# Editing a minibinder against a Pseudovibrio acetyltransferase

The target was an acetyltransferase (GNAT) family protein from Pseudovibrio.

Target sequence: MDNTAPSTRTDFFTRKTQRNDVGELLALLNQIIESGGISALEKPLNKAEFISWFLEAEILESSVCAIDRETGEPLGFQTVSHFGDIPADWVDIGTFVKPGIQTRGIGSALFKATLAALDGKGMVAINATIRADNTGGLAYYRSCGFQDYKVLKNARLSDGTLIDKICKRYDFV

Starting binder: MSSSADDARRRFLLRRLERLLEAMEEFARIVEKQRRNGDGDGDLSEDEIESNMRIFHRRAEKILRALA

Backbone model:
Amino acid sequence: MDNTAPSTRTDFFTRKTQRNDVGELLALLNQIIESGGISALEKPLNKAEFISWFLEAEILESSVCAIDRETGEPLGFQTVSHFGDIPADWVDIGTFVKPGIQTRGIGSALFKATLAALDGKGMVAINATIRADNTGGLAYYRSCGFQDYKVLKNARLSDGTLIDKICKRYDFV
Amino acid sequence: MSSSADDARRRFLLRRLERLLEAMEEFARIVEKQRRNGDGDGDLSEDEIESNMRIFHRRAEKILRALA
């Protein structure tokens, strides 16, 4: 039984992130940061930092990307890792989709691929920590079945700015 | 209390611990190679080496606590 049923759009596909993707994914991440600072990452990453963060083997559980079929361009990517102050049997999720294309179902396809990659691995939950002003991210994780469980009041960003963050969880059943 | 979900959780934590130990071994190899052949340009400082080792140890403690 193929859970990637024919109703999946054909103008893009998802696959595991590869080392050759690093440059284009870093450029995409920087676009997202510059366009509004909506992601959990607060500043642009250089290539060495990106490689260290995404390719550091021991904390990364999955990285998947969405690729435009015609251009080969990366449209977004999603990671799960043991980043942050979460239980050892949870993972933390980051979702990064190119600005202006969020309605194409890319985030939903990324999460489906992520769940497939995590199937049967035994982790308890996925944590998402989202800035309270990131209405798109809040709506996205809610649509994926995440539920609120904590508010981080006055969290300090790297530039010293204080902002609330919403912690949501997705529980494996 | 030995459920299928609890067994899967324990296997997950053990696999994570294995990966952490492998990462620590690789880091140790990098440091040893640097001490033999270092040129100063891209070398880790002693403070950076110590900081990374503390991170690995904290991660190991967190996993071991979850297994207990």

All structures and outcomes here were computed, with designs judged at their predicted interface, and none were measured.

## A5K/F56Q/K62L

In the starting binder, K62 hydrogen-bonded to the backbone of target I86 and rested against A88. Binder F56 grazed target E58, and A5 had no regular partner.

The variant ranked better and became the template, the design on which further edits were made. K5 hydrogen-bonded to the backbone of target V173, and binder R19 to that of target L60. Q56 had no lasting contact, and L62 only brushed target A88. The new bonds may have outweighed the lost contacts, though no single edit could be credited.

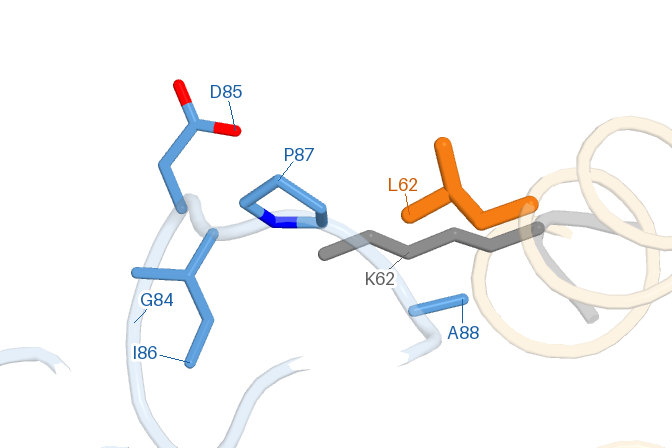
K62L beside target G84 to A88, with the old side chain in gray, the new one in orange and target residues in blue. Dashes in these pictures mark polar contacts in a single prediction; some don't hold up in repeat predictions, and the text doesn't count them.

## R15G/L20F

On the binder's first helix, R15 formed a salt bridge with target E61, and L20 leaned on target E58. The predicted effect of replacing both was negative.

F20 kept the E58 contact, but G15 lost the bridge, and binder R19 let go of target L60. Removing a charge pair was a plausible cost, as was glycine's tendency to loosen a helix.

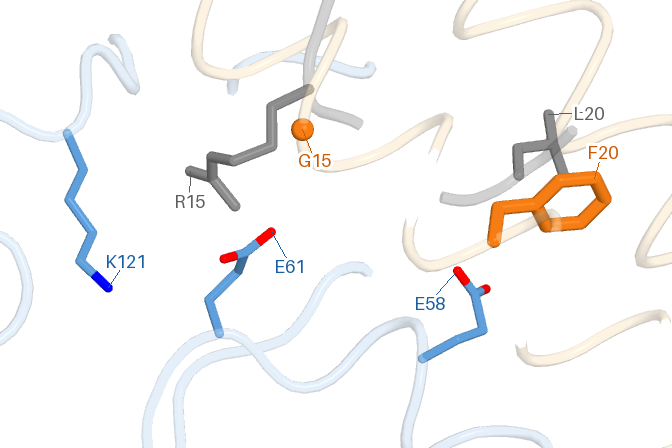
R15G and L20F with target E58, E61 and K121.

## F12M

Binder F12, on the first helix, nestled among target E61, H82, D89, K121, G122 and M123. With methionine there, predicted affinity was lower.

M12 retained only D89, K121 and M123. Elsewhere, binder R58 gained a salt bridge to target D85, while R19 lost its bond to target L60. In this template, the flexible chain seemed to fill the site less well than the ring.

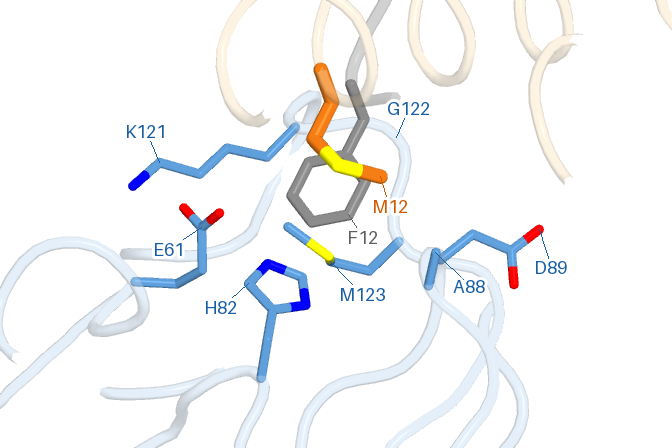
F12M among target E61, H82, D89 and K121 to M123.

## F12I/R19K/A23M

Three edits fell on the first helix. Besides F12 and its broad contact patch, they replaced R19, which bonded to the backbone of target E58 and L60 and paired with E61, and A23, which lay against target E58.

This variant ranked far worse, and it could not be placed reliably on the target. Branched isoleucine may have fitted the ring's site badly, and lysine offers fewer hydrogen bonds than arginine, but the three effects could not be separated.

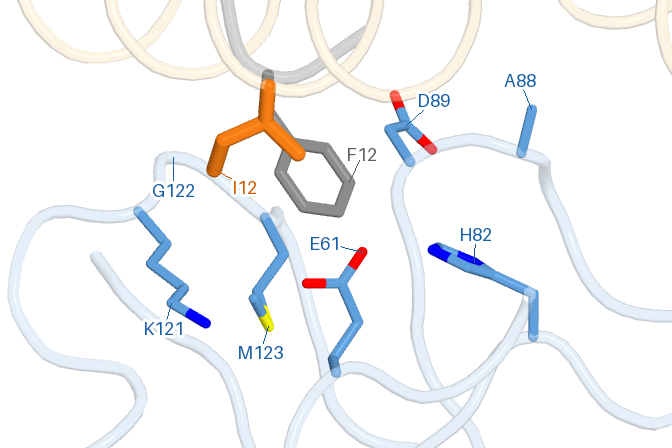
F12I overlaid on the template's pose, near target E61, H82, D89 and M123.

## F12R

Arginine replaced the binder ring that sat against target H82 and K121 to M123. The result was a far poorer predicted binder.

No dependable binding mode emerged. Although the target had acidic residues nearby, partly burying a positive charge beside its K121 and M123 was probably costly.

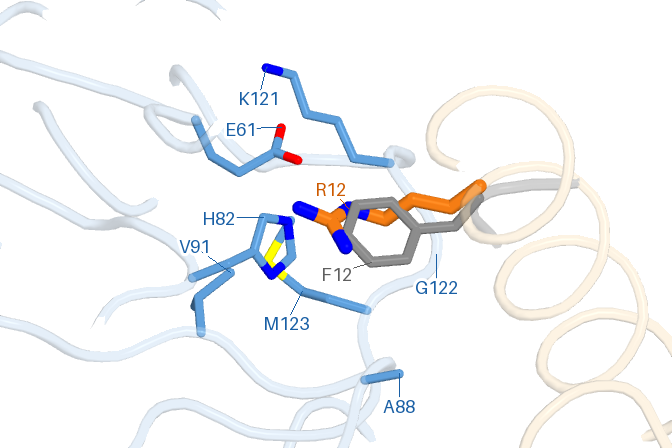
F12R superimposed on the template's pose, with target E61, H82, K121 and M123.

## F12Y

This edit added a hydroxyl to binder F12, whose neighbors included target E61, H82 and D89. Predicted affinity came out lower.

Y12 hydrogen-bonded to E61 and H82 and preserved most of the packing, but it lost D89, and binder R9 came away from target V124. The new bonds may not have repaid the cost of stripping water from the hydroxyl.

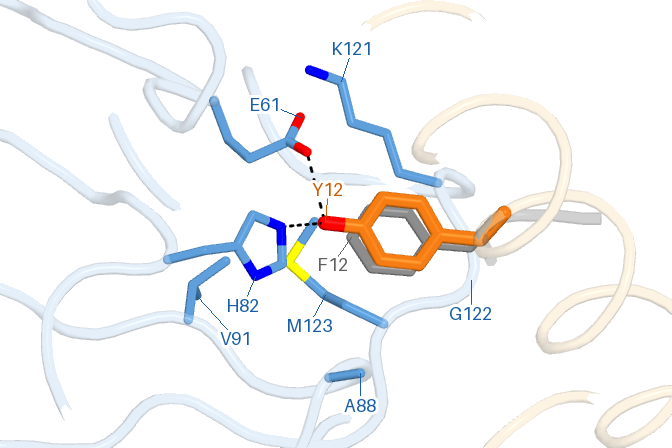
F12Y with target E61, H82 and K121 to M123.

## R19Y

Binder R19 held the backbone of target E58 and L60 and formed a salt bridge with E61. Swapping it for tyrosine had a strongly negative predicted effect.

The variant's position on the target was uncertain. A neutral ring presumably could not replace a charged group able to donate several hydrogen bonds to this acidic stretch.

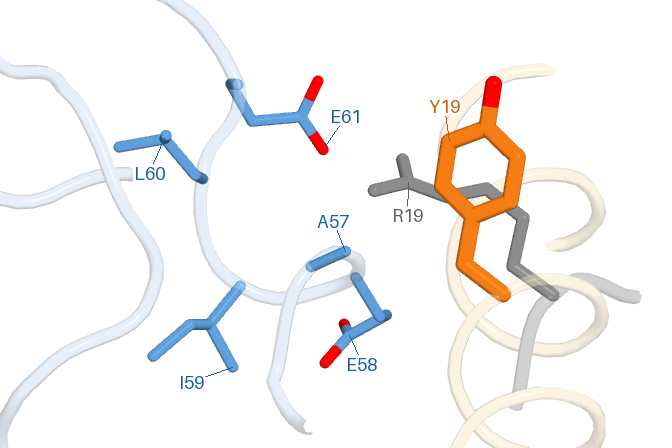
R19Y alongside target A57 to E61.

## R9W/L13Y

Both edits put large aromatics on the first helix. Binder R9 had paired with target D89 and touched V124, while L13 lay against target A88 and D89.

Predicted affinity was far lower, with no trustworthy model of the complex. Losing the salt bridge or crowding the target loop could each have contributed.

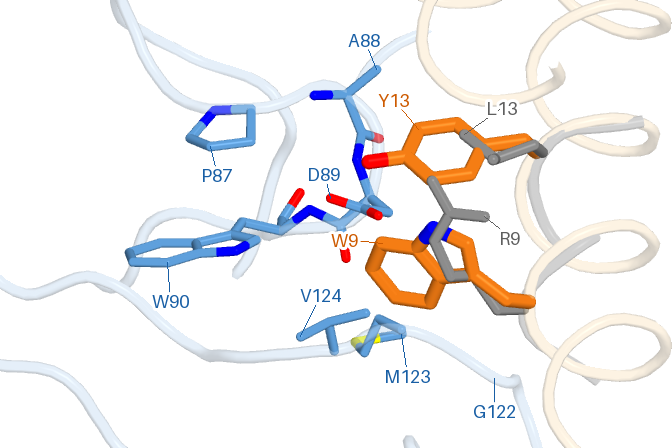
R9W and L13Y laid onto the template's pose, near target A88, D89 and V124.

## R19Y/L62D

Tyrosine again replaced binder R19, the partner of target E58, L60 and E61. On the second helix, aspartate replaced L62, which skimmed target A88. The pair ranked worse than the template.

Y19 rested on target E58 without any of arginine's polar bonds, a likely source of the loss. D62 still hardly reached A88, so the contacts did not explain why the drop was smaller than with R19Y alone.

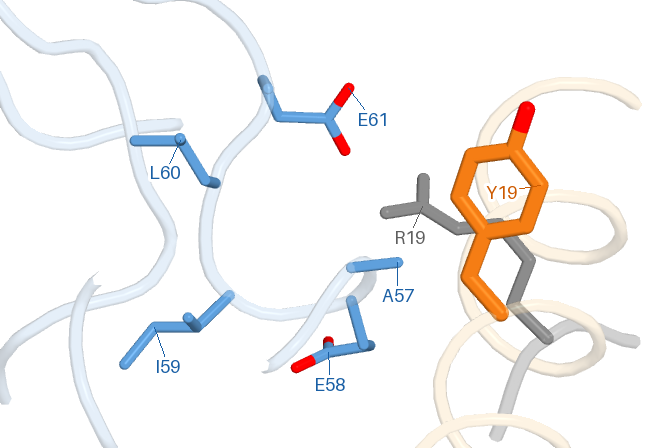
R19Y facing target A57, E58, I59, L60 and E61.

## N52K

Binder N52, on the second helix, made no consistent contact with the target. Lysine there gave a better predicted binder, which became the template.

K52 formed salt bridges with target E56 and E58, and binder Q56 now touched and hydrogen-bonded to target E58. The gain belonged to this one edit, probably because a long, positive side chain could reach acidic groups that asparagine could not.

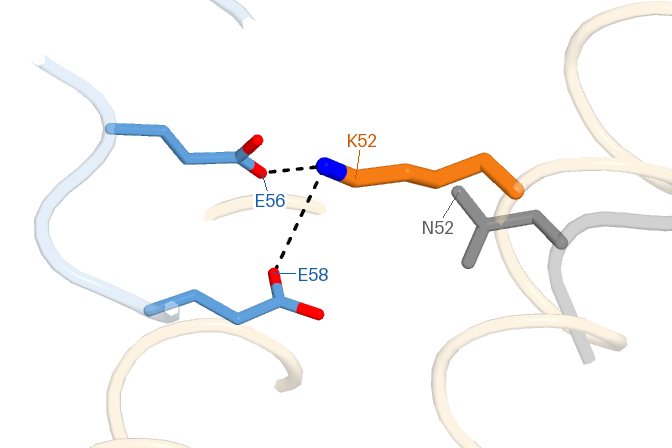
N52K with target E56 and E58.

## D47E/R59Q

On the second helix, binder D47 had no stable partner, whereas R59 paired with target E58 and lay against target I59. Together, the edits had a negative predicted effect.

E47 stayed unengaged. Q59 kept the I59 contact and bonded to the backbone of target H82, but the salt bridge disappeared, as did binder R19's bonds to target A57 and L60. New contacts elsewhere apparently did not make up for the looser hold on the acidic loop.

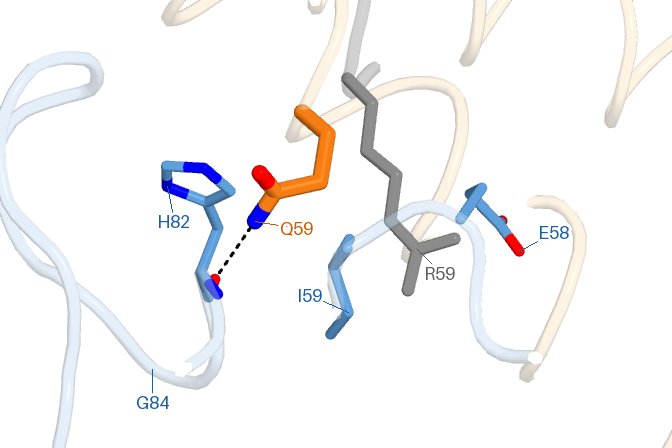
R59Q with target E58, I59, H82 and G84.

## A8R/R16Y

Binder A8 lightly touched target K121 and G122. Two turns along the first helix, R16 lay on target H82 and bonded to the backbone of A88. The variant ranked far worse.

It had no reliable placement from which to read contacts. Tyrosine may have broken the backbone bond, or R8 may have been repelled by target K121.

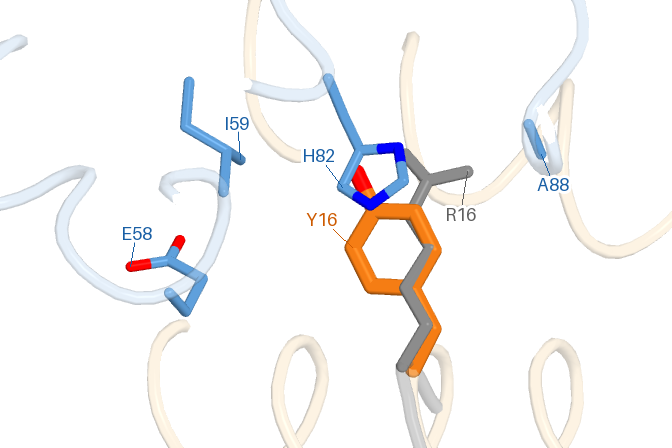
R16Y near target E58, I59, H82 and A88.

## K5Y/R19K

In this template, binder K5 only grazed target F172, while R19 bonded to the backbone of target A57 and L60 and paired with E61. Predicted affinity was lower after the two edits.

Y5 found no lasting partner. K19 kept L60 and E61 but lost A57, suggesting that lysine only partly mimicked arginine's forked tip, though K5Y could have shared the blame.

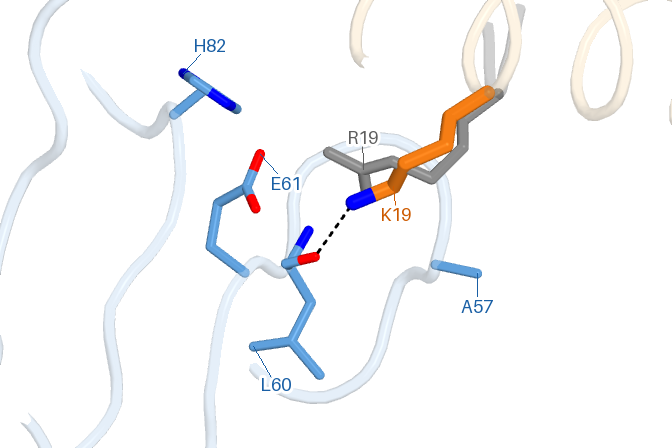
R19K with target A57, L60, E61 and H82.

## F12M/S45T

Binder F12 still sat among target E61, H82, D89 and K121 to M123, while S45, in a binder loop, had no regular target contact. The predicted effect was positive, and both edits entered the template.

M12 touched only target D89 and M123, and T45 stayed unengaged. Binder K5 regained its bond to target V173, and binder R58 and R59 gained salt bridges to target D85 and E56, respectively. Some contacts were lost, including binder K52's bridge to target E58.

F12M alone had ranked worse earlier, so context evidently mattered. T45, the presence of K52, or both may have let the binder settle differently around the methionine.

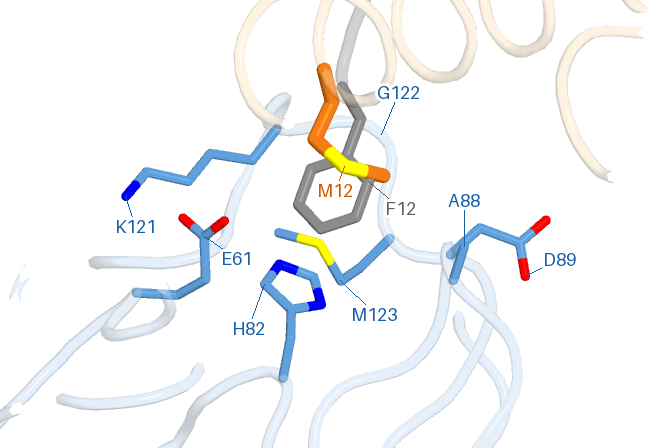
F12M beside target H82, D89, K121 and M123.

## M12F/R59Q

Phenylalanine returned in place of binder M12, which touched target D89 and M123. Glutamine replaced R59, which bridged target E56 and E58 and lay against I59. This was a poorer predicted binder.

F12 recovered its broad patch, but Q59 kept only target I59. The lost salt bridges were the likelier cause, consistent with the earlier variant carrying R59Q, although that edit was not isolated in either.

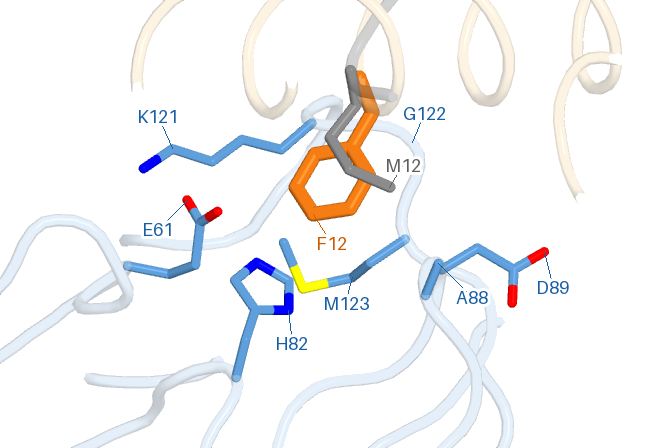
M12F among target E61, H82, D89 and K121 to M123.

## M12W/L20R

These edits enlarged binder M12, next to target D89 and M123, and put a charge at L20, next to target E58. Predicted affinity was much lower.

The modelling gave no convincing arrangement of the two proteins. Tryptophan may have been too bulky for the site, but a cost from R20 could not be excluded.

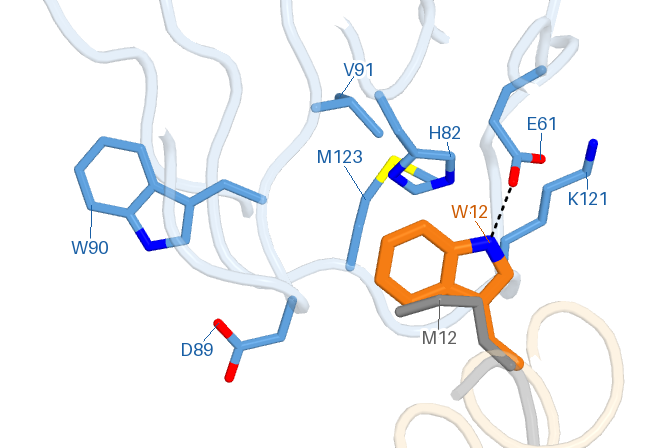
M12W with target H82, D89, W90, V91 and M123.

## D6A/A66G

Binder D6, on the first helix, had no persistent target contact, and A66, on the second, just brushed target A88. The variant ranked better and was kept.

Neither A6 nor G66 engaged the target steadily, so the contacts did not explain the gain. One possibility was that shedding a negative charge suited the acidic binding site.

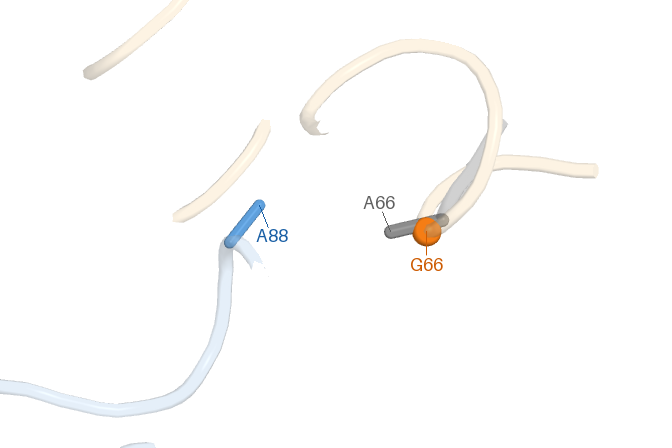
A66G near target A88.

## The final design

The best design carried A5K/D6A/F12M/S45T/N52K/F56Q/K62L/A66G. It ranked far better than the start, and its interface was predicted with confidence.

Final binder: MSSSKADARRRMLLRRLERLLEAMEEFARIVEKQRRNGDGDGDLTEDEIESKMRIQHRRAELILRGLA

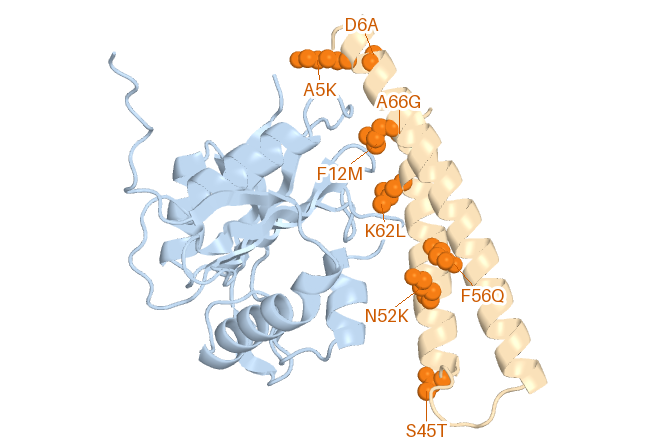
The final complex, with the target in pale blue, the binder in pale orange and side chains that differ from the start as orange spheres.

## What this target wants from a binder

The predictions favored long, positive side chains facing the target's acidic loops. In the final design, binder R9 paired with target D89, K52 with target E56, R58 with target D85, and R59 with target E56 and E58.

The first helix supplied most of the packing. Binder L13 covered target A88 and D89, while R16 lay on target H82 and bonded to the A88 backbone. Binder R19, L20 and A23 gathered around target E58. Every variant replacing R19 ranked worse, although its polar bonds were absent from the final model. Binder position 12 did best with a moderately large, nonpolar side chain, either phenylalanine or methionine depending on the rest of the sequence.

Single edits argued against arginine or tyrosine at binder position 12, and against tyrosine at 19. With less certainty, combined edits argued against isoleucine or tryptophan at 12, large aromatics at 9, 13 and 16, and removing the positive charge at 15 or 59.